# A nanobody against ribosomal RNA large subunit methyltransferase H

Target, from Pseudomonadota: MKITIINIANKMPSWVEDGCNEYLKRINRGKYSCQILEIKCDKNNKRSALENMELEAKKIELAIPHGSFVIALDERGKSLDSIKFAHLLEKTTLDTPQICFIIGGADGIHPSLRAKAHLNISLSAFVFPHALVRVIILEQVYRAISILENHPYHRE

Starting nanobody, numbered sequentially along the chain: QVQLVESGGGSVQAGGSLRLSCAASGVAPRIVLMGWFRQAPGKQREFVAAIFLRLGLPYYADSVKGRFTITRDNAKNTMYLQMDSLKPEDTAVYYCNALAFDRDGKMPVYWGQGTQVTVSS

Every structure and binding outcome here is a computed prediction, with nothing measured.

## The CDRs and the target's helices

Q: Do the binder changes Phe52Met, Leu55Phe, Tyr59Phe and Phe101His together make binding stronger or weaker?

A: Stronger, by prediction, so this variant becomes the running best. The larger Phe55 adds the target's Glu22 and Tyr142 to its Tyr23 and Arg26 contacts. Met52 trades target Ile136 for Glu139, Phe59 trades Pro129 for Val135, and His101 keeps Arg143 but loses Ser82. Their individual contributions are not separated.

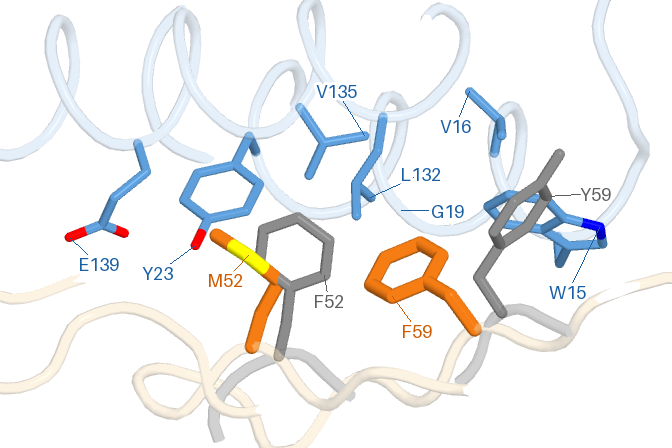
Tyr59Phe and Phe52Met near Trp15, Val135 and Glu139, with old side chains gray, new ones orange and target residues blue. Here and below, any dashes link polar atoms that lie close in one sampled model; the text goes by what most predictions agree on, which may be fewer bonds.

Q: Do Leu33Val and His101Asp strengthen the binder's hold?

A: No, predicted binding stays roughly level, and neither is kept. Asp101 forms a salt bridge with target Arg143, and Val33 adds target Ile136 to its Phe128 contact. Extra contacts need not bring a net gain.

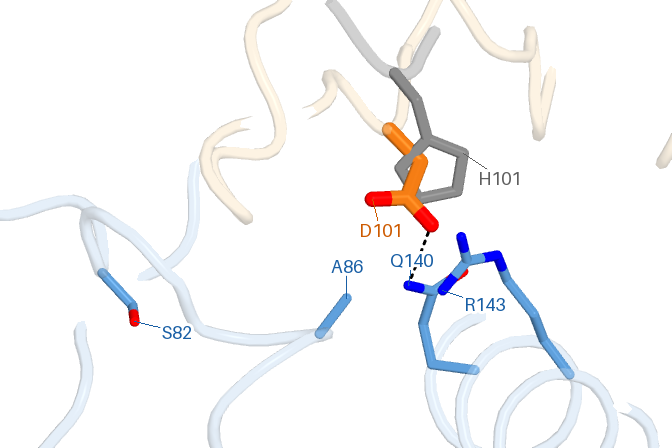
His101Asp near target Ser82, Gln140 and Arg143.

Q: Is Asn97Asp with Leu99Asp beneficial, detrimental or neutral?

A: Strongly detrimental in the prediction, with no reliable placement on the target. The original residues touch target Phe128 and Ile136, a hydrophobic patch where burying two carboxylates is probably costly.

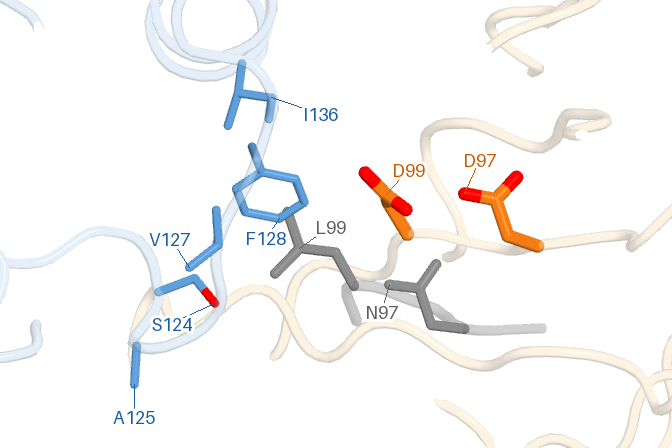
Leu99Asp and Asn97Asp near target Phe128 and Ile136.

## Around the CDR2 edge

Q: What do Val32Ile and Leu57Lys do to binding?

A: They impair predicted binding. Ile32 still touches target Glu139, but Lys57 loses target Gly19 and Tyr23 and meets Glu22 without forming a salt bridge. Lost packing may be the cost.

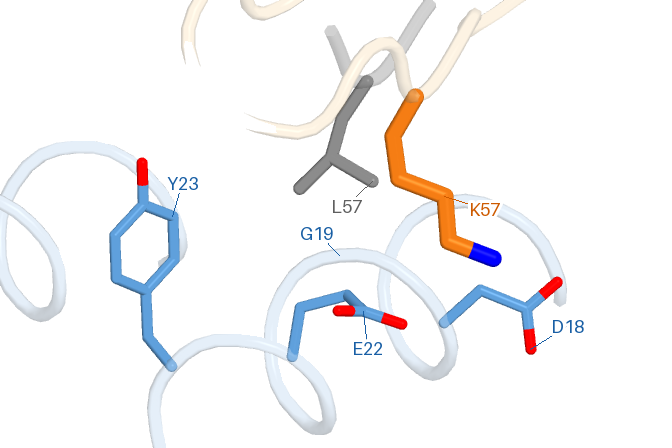
Leu57Lys near target Gly19, Glu22 and Tyr23.

Q: What follows from Phe55Val for target engagement?

A: Probably weaker engagement. Val55 keeps target Glu22 and Tyr23 but no longer reaches Arg26 or Tyr142, suggesting that this helical surface needs a larger side chain.

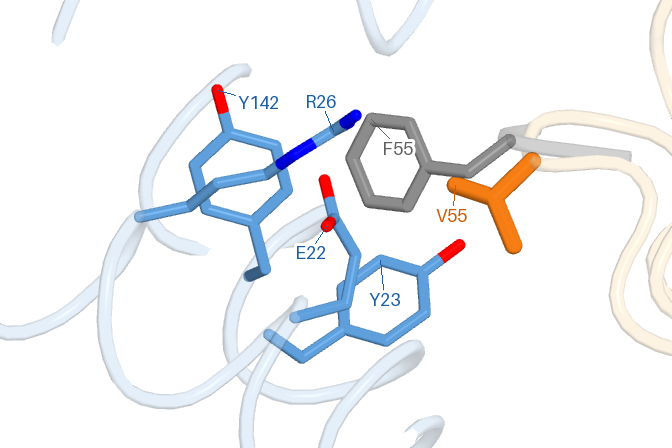
Phe55Val near target Glu22, Tyr23, Arg26 and Tyr142.

Q: With Phe55Tyr and Leu99His, is binding stronger or weaker?

A: Neither; it is predicted to be about equal, and the running best stands. Tyr55 retains an aromatic ring and hydrogen-bonds to target Arg26, while His99 moves from target Ile136 to Phe126 and Phe128. Both may be tolerated, or their effects may cancel.

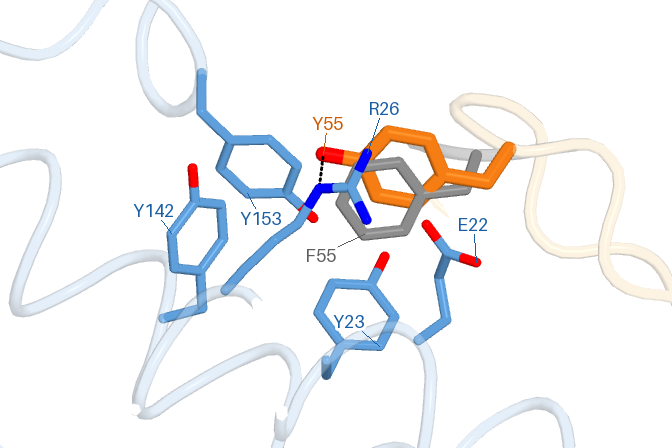
Phe55Tyr near target Tyr23, Arg26 and Tyr153.

Q: Do Arg54Tyr, Gly105Asn, Met107Phe and Val109Gln tighten the hold?

A: No, modelled binding gets weaker. Tyr54 gives up the salt bridge to target Glu139, and Asn105 loses a backbone hydrogen bond to target Ser82. Phe107 preserves methionine's contacts, and Gln109 bonds to the target's Ser124 backbone. Either lost bond could contribute.

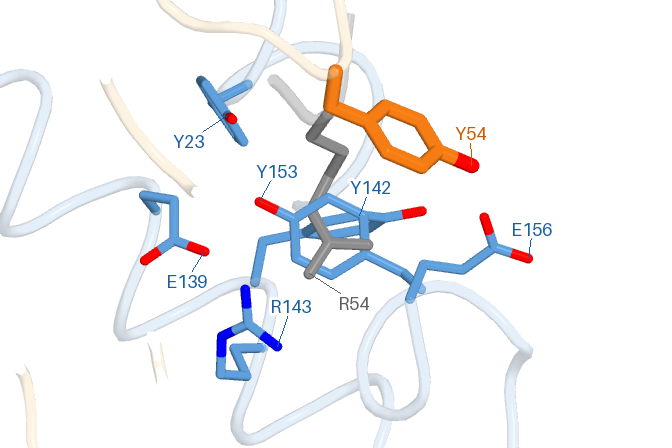
Arg54Tyr near target Glu139, Tyr153 and Glu156.

## CDR3, the target's loops and neighbouring contacts

Q: Which label fits Val109Leu: beneficial, detrimental or neutral?

A: Neutral, as computed, so it is not kept. Leucine holds on to target Val127 and exchanges Ser124 for Phe128, apparently an even trade.

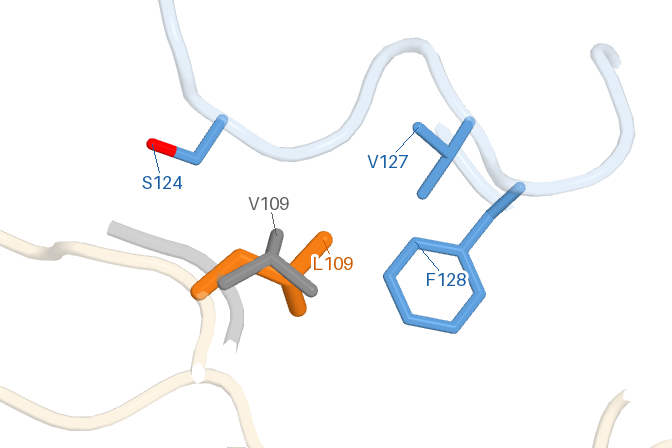
Val109Leu near target Ser124, Val127 and Phe128.

Q: How do Arg54Gly, Phe55Ser, Gly105Phe and Lys106Arg affect binding?

A: They severely impair predicted binding. Gly54 and Ser55 only graze the target, giving up a salt bridge and aromatic packing. Phe105 loses the backbone bond to target Ser82, and Arg106 loses Ser79. Loosening two binder loops at once probably explains the drop.

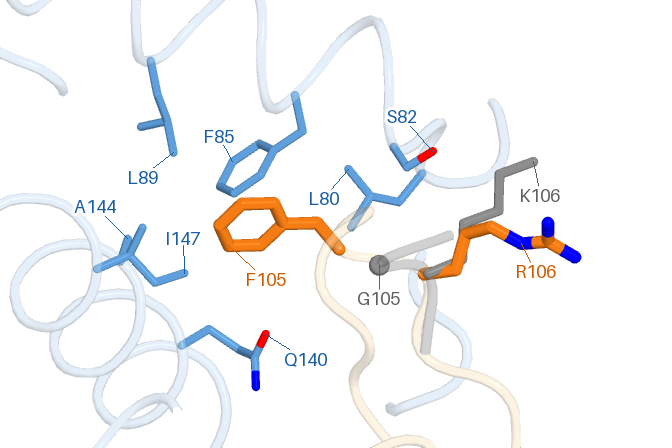
Gly105Phe and Lys106Arg near target Leu80, Ser82 and Gln140, with the old binder laid onto the new pose.

Q: How does engagement respond to Arg30Val, Phe59Val, Leu99Asn and Gly105Lys?

A: It is probably far weaker, and no dependable complex emerges. Removing the like-charge encounter between binder Arg30 and target Arg143 sounds helpful. However, the variant also replaces Phe59 against target Trp15, Leu99 against Ile136 and Gly105 beside Ser82, and any of these could matter.

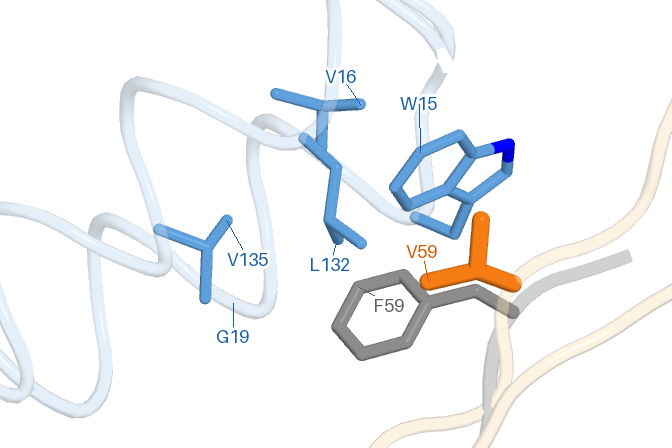
Phe59Val near target Trp15, Leu132 and Val135.

Q: Do Pro108Asp and Val109Leu make binding stronger or weaker?

A: Stronger in the model, and this becomes the running best. Leu109 again meets target Val127 and Phe128, while binder Arg54 shifts its salt bridge from target Glu139 to Glu156. Val109Leu alone is neutral, which points to Pro108Asp, at least in this pairing. Both proline and aspartate merely brush target Ser124, so direct contacts do not explain the gain.

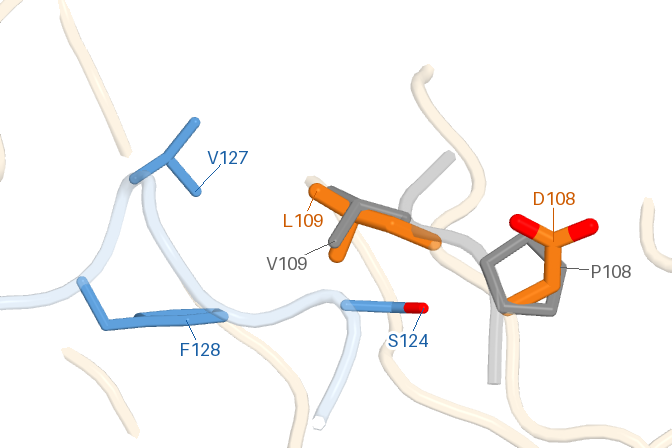
Val109Leu and Pro108Asp near target Ser124, Val127 and Phe128.

Q: Does Phe59Tyr strengthen the binder's grip?

A: No, predicted binding weakens. Tyr59 keeps target Trp15 and Leu132 but trades Val135 for Pro129. Its hydroxyl finds no hydrogen-bond partner on the target and may be unwelcome in this hydrophobic patch.

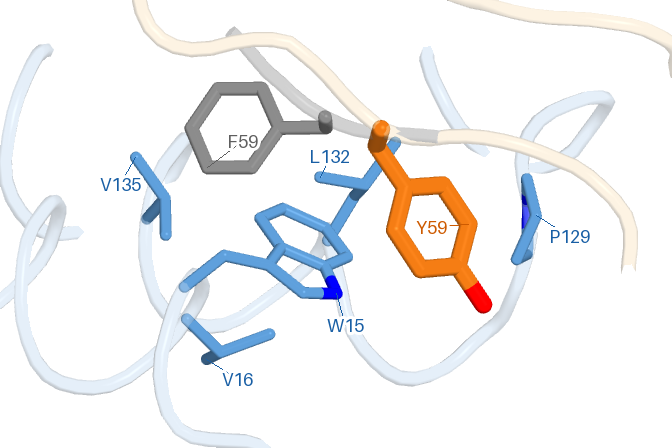
Phe59Tyr near target Trp15, Pro129, Leu132 and Val135.

Q: Is Leu99Val beneficial, detrimental or neutral?

A: It is predicted to be strongly detrimental. Valine loses target Ser124 and Ile136 and touches only Phe128. The earlier His99 variant also leaves Ile136 yet holds level, so valine's short, branched shape may matter more than that one contact.

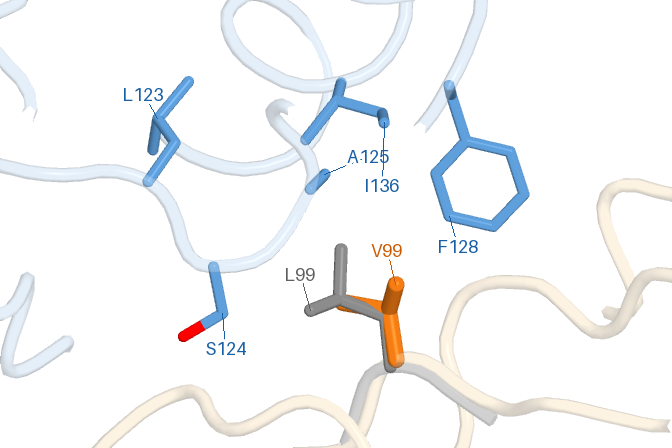
Leu99Val near target Ser124, Phe128 and Ile136.

## Across the three CDRs

Q: What does Leu57Phe do to binding?

A: It leaves computed binding about unchanged and is not kept. The ring adds target Asp18 and Gly19 to the Glu22 contact, but this largely polar surface may offer little reward for covering it.

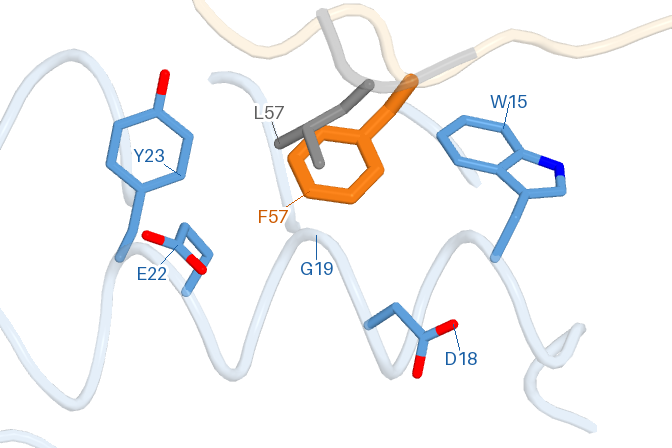
Leu57Phe near target Asp18, Gly19 and Glu22.

Q: What do Arg30His and Arg54Tyr mean for engagement?

A: Probably weaker engagement. His30 gains a hydrogen bond to the target's Glu156 backbone. Tyr54 still touches target Tyr153 but loses both the hydrogen bond to its backbone and the Glu156 salt bridge, plausibly the greater effect.

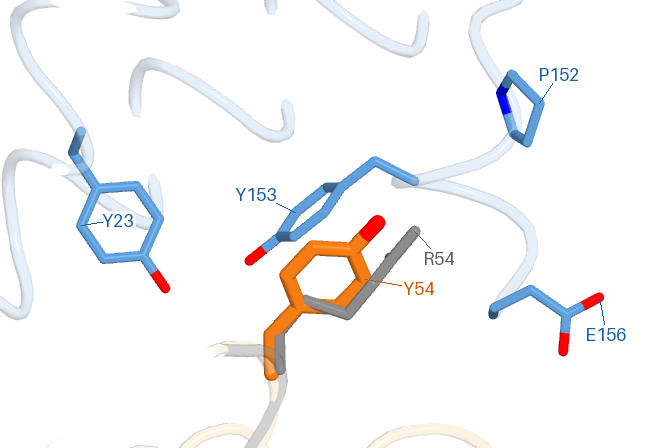
Arg54Tyr near target Tyr153 and Glu156.

Q: Is binding stronger or weaker with Arg30Asp, Leu33Lys, Met52Trp and Gly105Ser?

A: Far weaker by prediction, with no trustworthy binding arrangement. Lysine brings charge to where Leu33 meets target Phe128, and tryptophan may crowd the space Met52 fills among target Tyr23, Val135 and Glu139. The other two changes could also contribute.

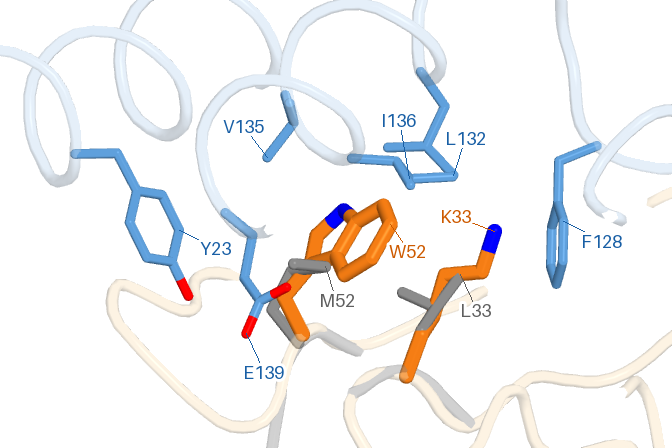
Met52Trp and Leu33Lys near target Tyr23, Phe128 and Val135, with the variant laid onto the earlier design's pose.

Q: Does Met107Leu strengthen the hold on the target?

A: Yes, it strengthens predicted binding and becomes the running best. Both residues nestle against target Leu80, Leu123 and Gln140 and make backbone hydrogen bonds to Leu80 and Ser124. Unchanged contacts cannot explain the gain, though the less flexible leucine may settle in more readily.

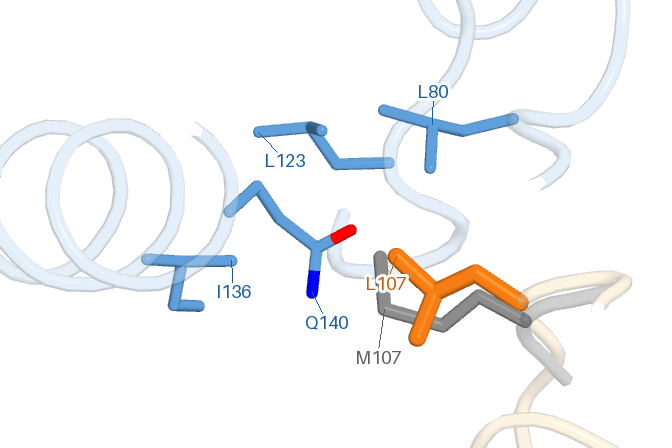
Met107Leu near target Leu80, Leu123 and Gln140.

Q: Are Arg30Ser, Val32Ile, Asp108Ala and Leu109Asn together beneficial, detrimental or neutral?

A: Detrimental, as modelled. Asn109 swaps hydrophobic contact with target Val127 and Phe128 for a bond to the Ser124 backbone. Ser30 loses a bond to target His154, and binder Leu107 parts from target Leu80, while Ile32 and Ala108 keep their predecessors' contacts. The lost packing may contribute.

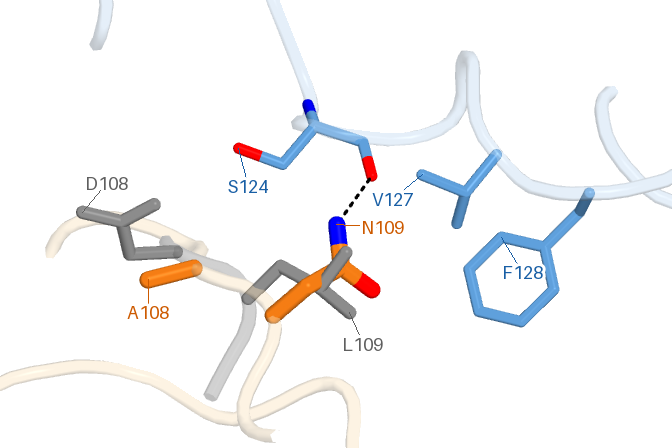
Leu109Asn and Asp108Ala near target Ser124, Val127 and Phe128.

## What this target wants

The best design carries Phe52Met, Leu55Phe, Tyr59Phe, Phe101His, Met107Leu, Pro108Asp and Val109Leu. It has a confidently modelled interface and is predicted to bind far better than the start.

Final nanobody: QVQLVESGGGSVQAGGSLRLSCAASGVAPRIVLMGWFRQAPGKQREFVAAIMLRFGLPFYADSVKGRFTITRDNAKNTMYLQMDSLKPEDTAVYYCNALAHDRDGKLDLYWGQGTQVTVSS

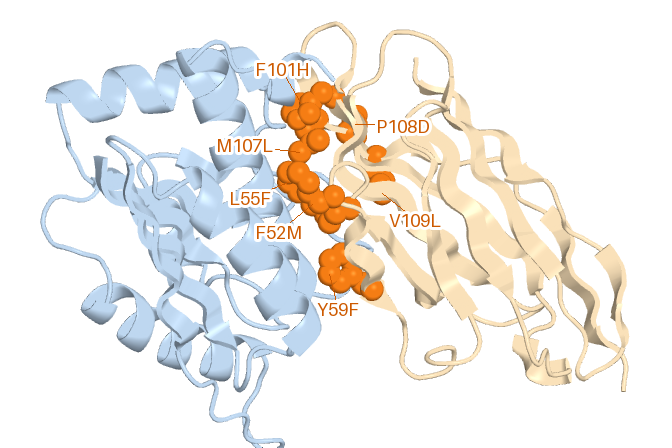
The whole final complex, with the target pale blue, the binder pale orange and side chains that differ from the start as orange spheres.

The predictions favor hydrophobic cover for the target's Val127, Phe128 and Ile136, supplied by binder Leu33, Phe37, Phe47, Leu99 and Leu109. They favor leucine at binder position 107 against target Leu80 and Leu123, phenylalanine at 59 against Trp15 and Leu132, and an aromatic ring at 55 across Tyr23 and Arg26.

Less directly, they support binder Arg54 paired with a target glutamate, Gly105 bonded to target Ser82, and Asp108 alongside Leu109. They disfavor valine at binder position 55 or 99 and a hydroxyl on the ring at 59. Judging from combined changes, charge beside the target's Phe128 patch is also best avoided.